The target is a DUF4878 domain-containing protein from Fusobacterium.

Target sequence: MKKIFILMILGIFLTSCSNIGKREEITLKEKESLIVLIEDIKNNLQKGETELLEKTLIPSIRNNFAKDEIQNINFSKVNIFNSKPKFLGERATNIVGFNVQSSTIYYEVEYQLKNEEWKIVKFKERRR

Starting nanobody: QVQLVESGGGSVQAGGSLRLSCAASGSVSSIYVVGWFRQAPGKEREGVAALKITKGKTYYADSVKGRFTVSLDNAKNTVYLQMNSLKPEDTALYYCAARRPSSRLNFSFFAFDYWGQGTQVTVSA

A model of the two together, with the target as the first chain:
């Protein structure tokens, strides 16, 4: 009985340890911090400042390519709009639209809360 | 306007090497980027490597950096993917893709205009 009980407790701890970095719920403050980050990125882009967006992108082939392309875009004439984020634990998604004149491109954006900071994991043009 | 044909796939043991080729024909002077992508069964297609034609800048997925090299032979309108130190997890259908100059608002890595049919790479343990 004691050995089985210890094994079950240890199994619970091992399962809990594997899930420590992935909370099923986050605080209201943490949710609000993503909303603030998104607004700060939009405001900086509209001032021609891309550094906050670039720092928010997690390194990857997709995001590294985007960083290089973003640096060549003048966002001051771009209307940027976004949907309210949907949260699933430490992850979130929204839609971000970029419009200039008659051209609009929409991106589905995925976010991850890492070390108390939100990062952009990836984004994908919505074509369907 | 642009056709892409991959070749060079096959079966190899772990630690081996393969060189994939992507032969381009048609309006090839309009191509800005050539990329290599792969898709394993049950997984999403992922970017492997890319080459910006004009300046020669290259991009690699972290999982292949240092093992794979993308290069261009302008005389043959062919882009190569040299794959060294192959691992079983490199097993996939490999596609090449070509991209015209993008609009200022389209900075997505996956926004490619032309796609090949793919070539299978199988790496056994």
């Amino acid at each position: 009985m004691k050995k089985i009980f210890i094994l079950m407790i240890l199994g619970i701890f091992l399962t809990s340890c594997s899930n420590i970095g992935k909370r099923e719920e986050i605080t209201l403050k943490e949710k609000e911090s993503l909303i603030v980050l998104i607004e700060d990125i939009k405001n900086n882009l509209q001032k021609g400042e891309t550094e906050l967006l670039e720092k928010t992108l997690i390194p990857s082939i997709r995001n590294n390519f985007a960083k290089d392309e973003i640096q060549n875009i003048n966002f001051s004439k771009v209307n940027i709009f976004n949907s309210k984020p949907k949260f699933l634990g430490e992850r979130a998604t929204n839609i971000v639209g970029f419009n200039v004149q008659s051209s609009t491109i929409y991106y589905e954006v995925e976010y991850q809360l890492k070390n108390e900071e939100w990062k952009i994991v990836k984004f994908k043009e919505r074509r369907r | 306007q642009v056709q892409l044909v991959e070749s060079g796939g096959g079966s190899v043991q772990a630690g081996g090497s393969l060189r994939l080729s992507c032969a381009a024909s048609g309006s090839v002077s309009s191509i800005y980027v050539v990329g290599w992508f792969r898709q394993a069964p049950g997984k999403e297609r992922e970017g492997v490597a890319a080459l910006k034609i004009t300046k020669g800048k290259t991009y690699y997925a972290d999982s292949v950096k240092g093992r794979f090299t993308v290069s261009l032979d302008n005389a043959k309108n062919t882009v190569y993917l040299q794959m060294n130190s192959l691992k079983p997890e490199d097993t996939a259908l490999y596609y090449c893709a070509a991209r015209r100059p993008s609009s200022r608002l389209n900075f997505s890595f996956f926004a490619f205009d032309y796609w090949g049919q793919g070539t299978q790479v199988t790496v056994s343990a």

Every structure and binding outcome here is a computational prediction, with nothing measured experimentally.

## Candidate 1: position 105

Relative to the starting design, p.Leu105Met in CDR3 is predicted to strongly disfavor complex formation. The leucine rests against the target's Val78, Phe98 and Val100. Methionine is also hydrophobic, but this candidate cannot be placed reliably, so we have no new contacts to explain the drop.

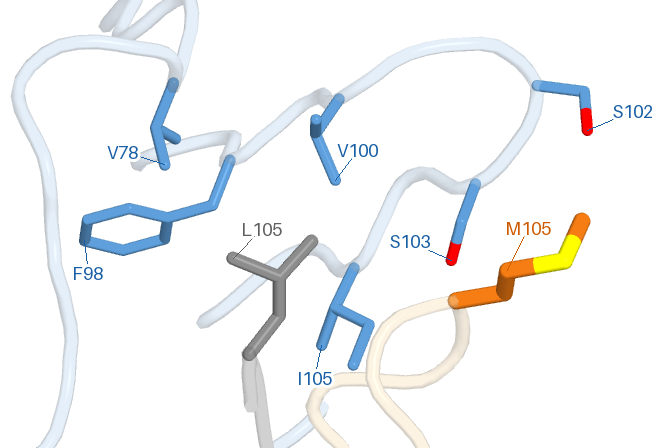
Here p.Leu105Met is overlaid on the earlier pose, old side chain gray and new orange, with target residues including Val78, Phe98 and Val100 in blue. Each close-up shows one of several predicted models, with close polar atoms joined by dashes; the text goes by what most predictions agree on, which may be fewer bonds.

## Candidate 2: position 108

The predicted grip of the p.Ser108Asp variant tightens, making it the current lead. This CDR3 serine only grazes the target, as does the aspartate. The new negative charge lies near target Arg62, an attraction that may outweigh the contacts lost by binder Leu105 and Asn106.

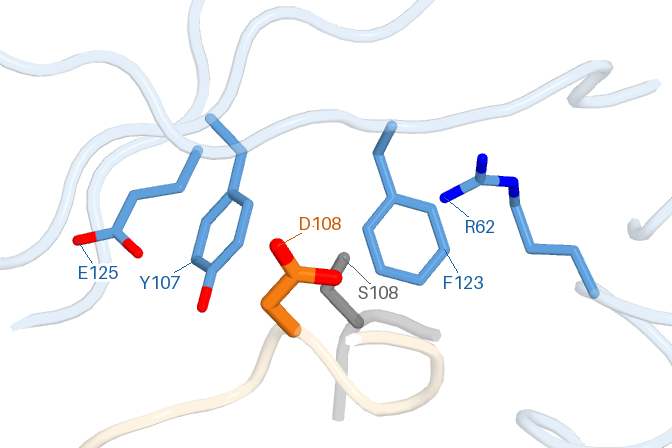
We see p.Ser108Asp with target Arg62, Tyr107, Phe123 and Glu125.

## Candidate 3: positions 108 and 110

With p.Asp108Pro and p.Phe110Thr, the modelled interaction is greatly weakened, and no dependable pose emerges. The edits remove both the charge near target Arg62 and the ring lying against it. Proline may also distort CDR3, but we cannot separate these effects.

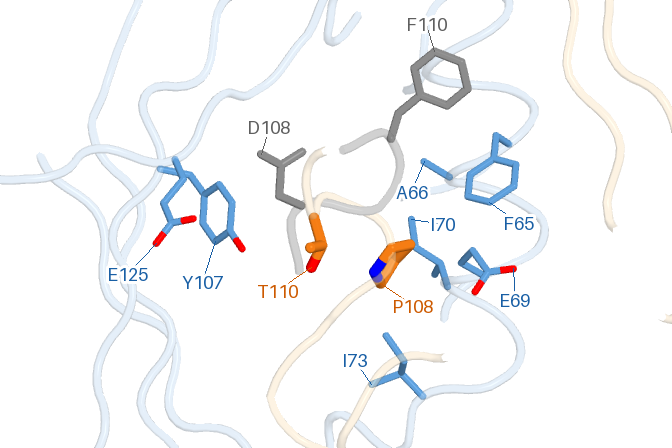
The edits p.Asp108Pro and p.Phe110Thr are overlaid on the earlier pose, with target Phe65, Tyr107 and Glu125.

## Candidate 4: positions 105 and 110

On this prediction, p.Leu105Phe with p.Phe110Tyr would make binding stronger, and both carry forward. Where leucine meets target Val100, the larger phenylalanine reaches the target's hydrophobic Ile73, Val78, Phe98 and Ile105. Tyrosine stays against target Arg62, and binder Asn106 gains hydrogen bonds to target Tyr107 and Glu125. Fuller packing is a plausible reason, though either edit could contribute.

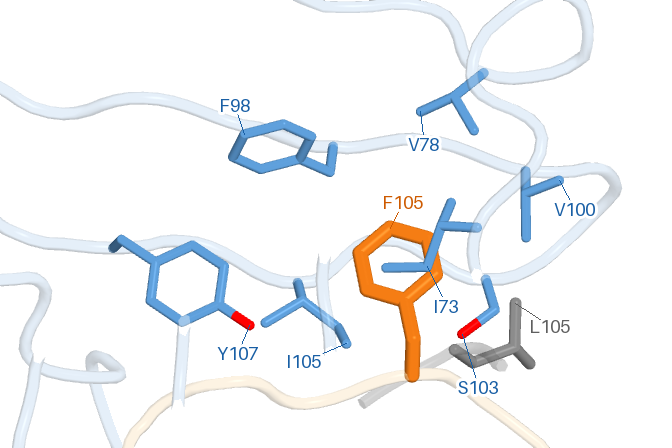
Here is p.Leu105Phe among target Ile73, Val78, Phe98 and Ile105.

## Candidate 5: position 52

Relative to the current lead, p.Lys52Ile in CDR2 is predicted to heavily disfavor complex formation. Lysine lies along Phe65 and forms a salt bridge with Glu69, both on a target helix. Isoleucine merely brushes Phe65, so the missing charge pair probably matters.

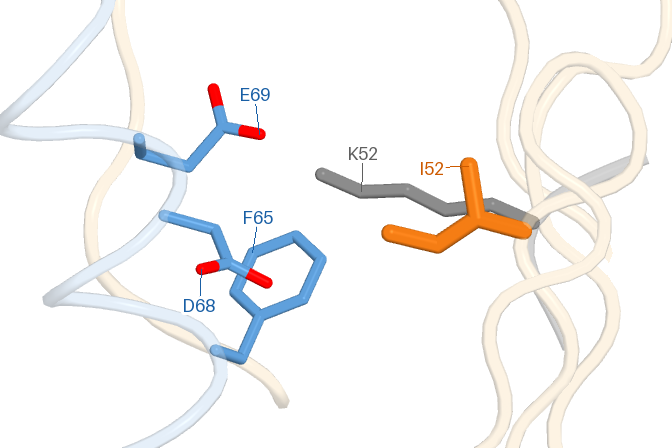
We see p.Lys52Ile beside target Phe65, Asp68 and Glu69.

## Candidate 6: positions 104 and 109

The computed grip of the variant with p.Arg104Tyr and p.Phe109Gln loosens sharply. In CDR3, arginine bonds to the backbone of target Thr104 and pairs with Glu125, while phenylalanine covers target Ile61, Arg62 and Phe65. Neither replacement holds a lasting contact, and either loss could be responsible.

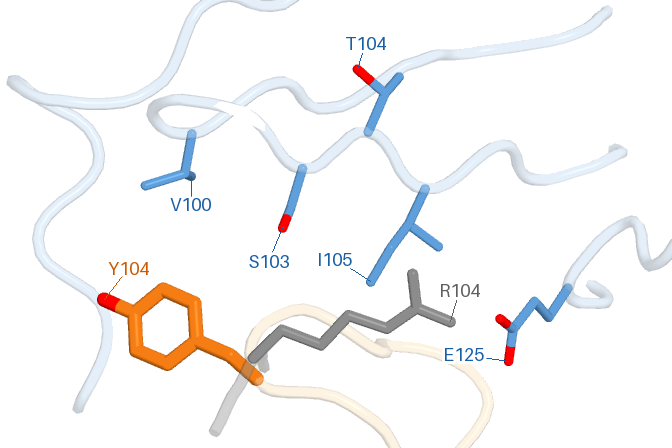
This is p.Arg104Tyr with target Thr104, Ile105 and Glu125.

## Candidate 7: position 109

In the p.Phe109Ile variant, the predicted interaction is much weakened. Isoleucine keeps target Ile61 and Phe65 but misses Arg62, and binder Lys52 and Arg99 come away from Phe65. A side chain branching so near the backbone may lack the reach or shape for this surface.

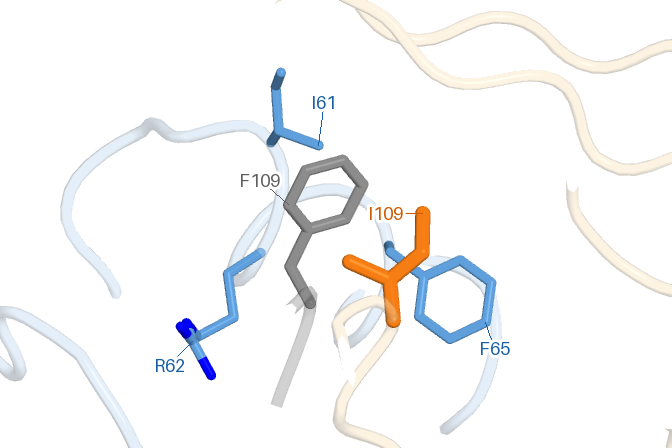
Target Ile61, Arg62 and Phe65 accompany p.Phe109Ile, with the old binder overlaid on the new pose.

## Candidate 8: positions 105 and 108

On this prediction, p.Phe105Leu with p.Asp108Gly would make binding far weaker. In the current lead, the aspartate forms a salt bridge with target Arg62 and a hydrogen bond to the backbone of Glu125, and glycine supplies neither. Leucine still finds hydrophobic partners, but gives up target Ile73 and Ile105. Both edits may share the cost.

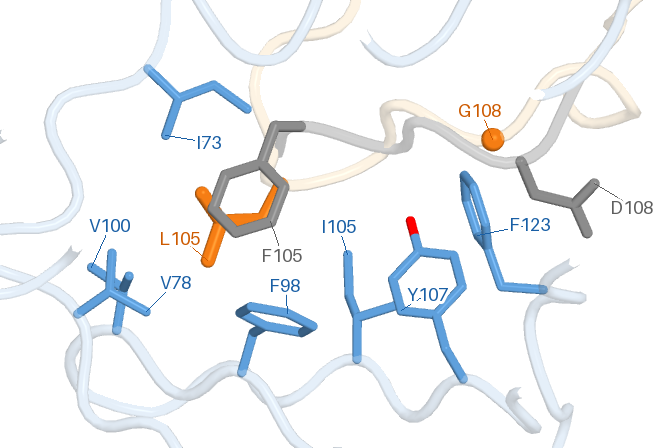
Here are p.Phe105Leu and p.Asp108Gly with target Ile73, Phe98, Tyr107 and Phe123.

## Candidate 9: positions 107 and 109

Against the current lead, p.Phe107Gln with p.Phe109Leu is expected to strongly disfavor complex formation, and the pose is uncertain. Binder Phe107 nestles between helix and strands, among target Ile70, Ile73, Phe98, Tyr107 and Phe123. A polar amide probably suits that oily pocket poorly, although the edit at 109 prevents a clean attribution.

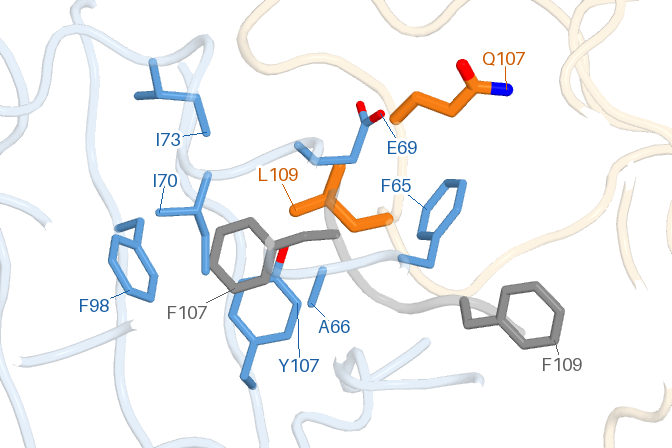
The edits p.Phe107Gln and p.Phe109Leu are overlaid on the earlier pose, with target Phe65, Ile70, Phe98 and Tyr107.

## Candidate 10: positions 28 and 105

With p.Val28Thr and p.Phe105Pro, the modelled grip loosens. Position 28, in CDR1, makes no persistent contact in either form. Proline keeps target Ile73 and Phe98 but trades Val78 and Ile105 for Val100. Next door, binder Asn106 loses its hydrogen bonds, perhaps because proline reshapes the loop.

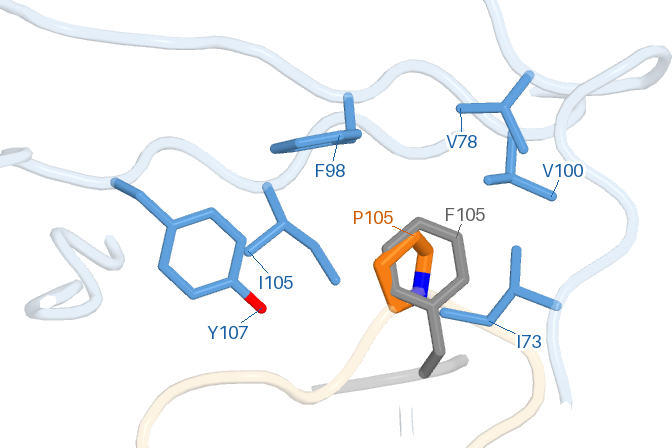
We see p.Phe105Pro with target Ile73, Val78, Phe98 and Val100.

## Candidate 11: positions 59 and 104

In the variant with p.Tyr59Lys and p.Arg104Leu, the computed interaction is severely weakened. The CDR2 tyrosine spans target Ile61, Asn64, Phe65 and Asp68, hydrogen bonding to the last. Lysine lacks its flat ring, and leucine cannot replace arginine's salt bridge to target Glu125. Without a trustworthy pose, these remain possible explanations.

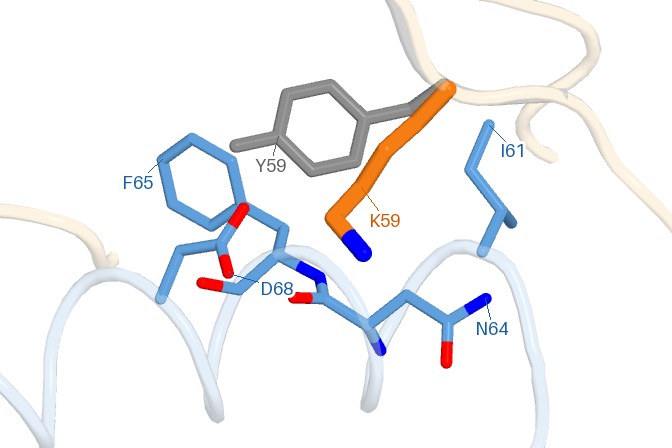
Here p.Tyr59Lys is overlaid on the earlier pose beside target Ile61, Asn64, Phe65 and Asp68.

## Candidate 12: positions 106 and 109

On this prediction, p.Asn106Arg with p.Phe109Leu would leave binding about the same, so the current lead stays. The new arginine replaces asparagine's hydrogen bonds with a salt bridge to target Glu125, while binder Arg104 loses its own, perhaps an even trade. Leucine retains target Ile61, Arg62 and Phe65, suggesting that position 109 can manage without a ring.

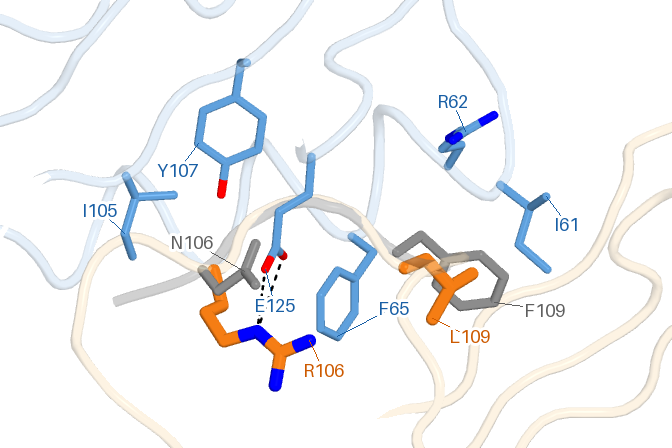
These are p.Asn106Arg and p.Phe109Leu with target Ile61, Arg62, Phe65 and Glu125.

## Candidate 13: positions 33 and 107

Relative to the current lead, p.Val33Leu with p.Phe107Leu is predicted to favor complex formation, and both carry forward. In CDR1, leucine meets target Phe65 just as valine does. At 107, leucine gives up target Ala66 and Ile73 but stays in the pocket, keeping the backbone hydrogen bond to target Tyr107. Binder Asp108 now also touches target Phe123. These contacts do not clearly explain the gain.

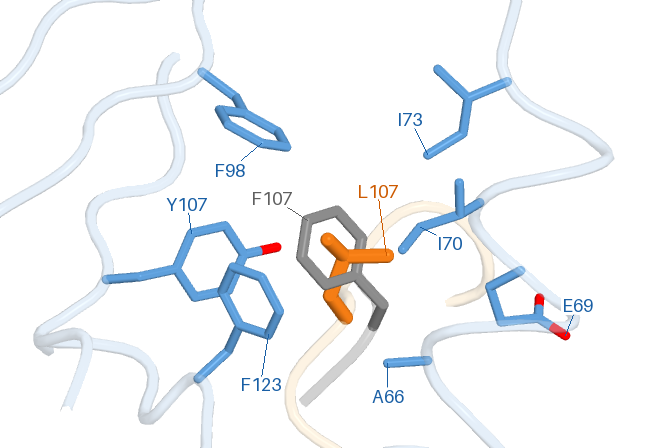
We see p.Phe107Leu among target Ile70, Phe98, Tyr107 and Phe123.

## Candidate 14: positions 106 and 110

The predicted grip of the variant with p.Asn106Leu and p.Tyr110Asp loosens. Leucine cannot make asparagine's hydrogen bonds to target Tyr107 and Glu125, and lies against Phe65 and Glu69 instead. The new aspartate gains a salt bridge to target Arg62, but binder Asp108 loses that same pairing, so the extra charge may add little.

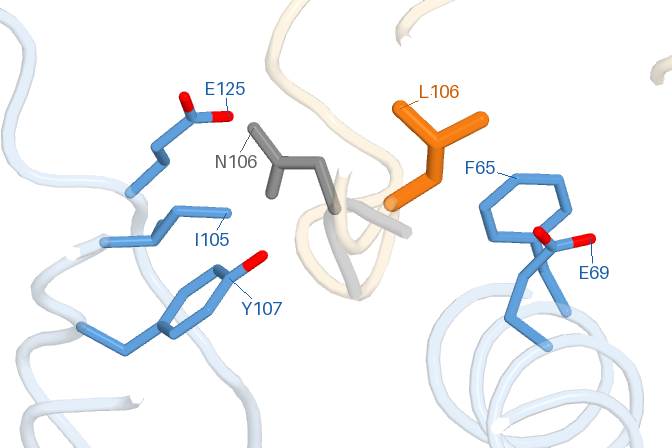
This is p.Asn106Leu with target Phe65, Glu69, Tyr107 and Glu125.

## Candidate 15: positions 52 and 99

With p.Lys52Ile and p.Arg99Ile, the modelled interaction is weakened. Lysine's salt bridge to target Glu69 disappears, as does the CDR3 arginine's contact with target Phe65. Neither isoleucine engages the target consistently, which again suggests that long, positively charged side chains suit this helix.

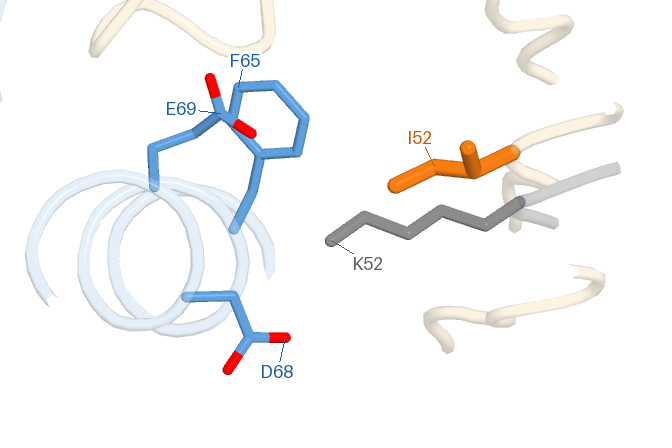
Here is p.Lys52Ile with target Phe65, Asp68 and Glu69.

## Candidate 16: position 59

On this prediction, p.Tyr59Pro would make binding much weaker. Tyrosine's broad contact with the target helix shrinks to a glancing touch on Ile61, and the hydrogen bond to Asp68 goes. This lone edit points to the tyrosine's importance, though proline may also disturb the binder's backbone.

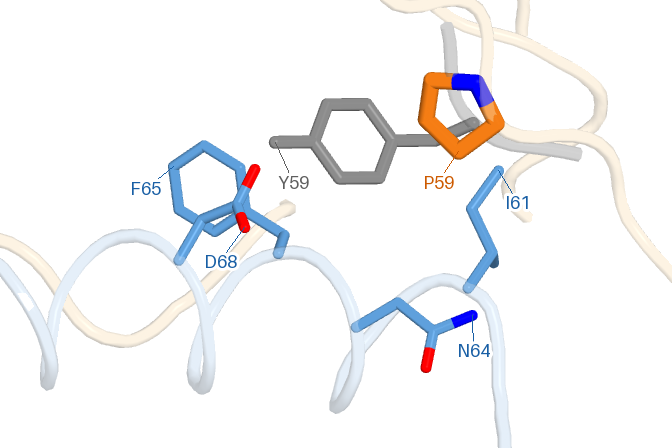
We see p.Tyr59Pro beside target Ile61, Asn64, Phe65 and Asp68.

## Candidate 17: positions 104 and 108

Relative to the current lead, p.Arg104Lys with p.Asp108Tyr is predicted to greatly disfavor complex formation. Position 104 only skims the target before and after. Tyrosine leans on target Ile105 and Glu125 but forfeits aspartate's salt bridge to Arg62. The whole binder shifts, possibly to accommodate the ring, and its Tyr59 loses part of its hold on the helix.

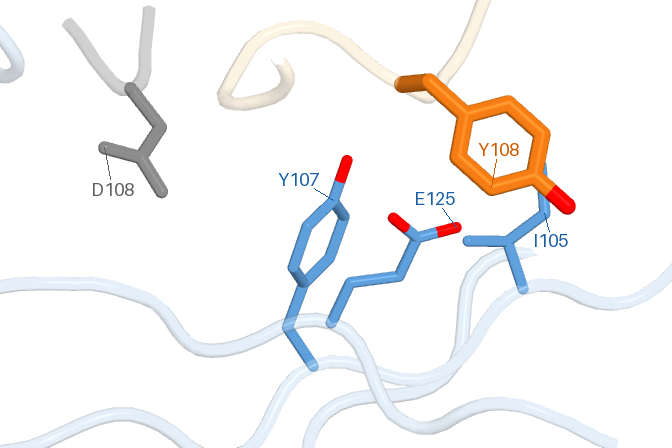
Target Ile105, Tyr107 and Glu125 accompany p.Asp108Tyr, with the old binder overlaid on the new pose.

## What the predictions favor

The best design overall is candidate 13, predicted to bind far better than the start. It carries p.Val33Leu, p.Leu105Phe, p.Phe107Leu, p.Ser108Asp and p.Phe110Tyr.

Final sequence: QVQLVESGGGSVQAGGSLRLSCAASGSVSSIYLVGWFRQAPGKEREGVAALKITKGKTYYADSVKGRFTVSLDNAKNTVYLQMNSLKPEDTALYYCAARRPSSRFNLDFYAFDYWGQGTQVTVSA

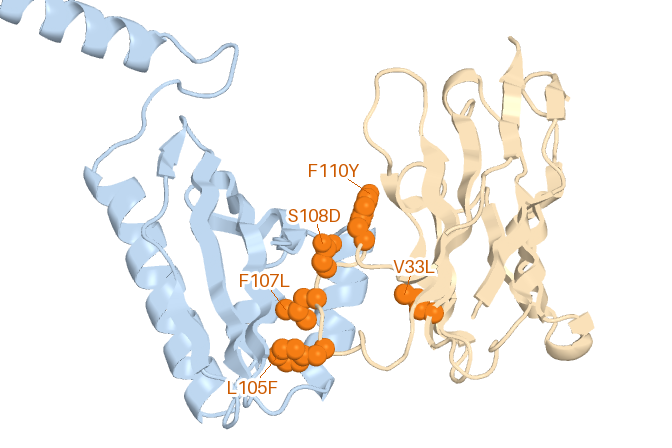
The whole final complex has the target in pale blue and the binder in pale orange, with side chains that differ from the start as orange spheres.

So what does this target want? Along its helix, the predictions favor binder Tyr59 for broad packing and Lys52 for pairing with target Glu69. The binder's Leu33 and Arg99 help cover target Phe65, while its Tyr32 and Lys57 add polar contacts that remain untested.

In CDR3, they favor hydrophobic side chains at alternating positions: phenylalanine at 105, leucine at 107, and phenylalanine, or perhaps leucine, at 109. Polar residues sit between them, with binder Asn106 bonding to the target's strands and Asp108 pairing with target Arg62, which also meets an aromatic ring at binder position 110. Of the retained edits, only the aspartate shows a gain in isolation.

The predictions argue against methionine at 105, isoleucine at 52 or 109, and proline at 59. With the caution that paired edits require, they also discourage proline at 105 or 108, glutamine at 107 or 109, small polar residues at 110, and giving up the negative charge at 108.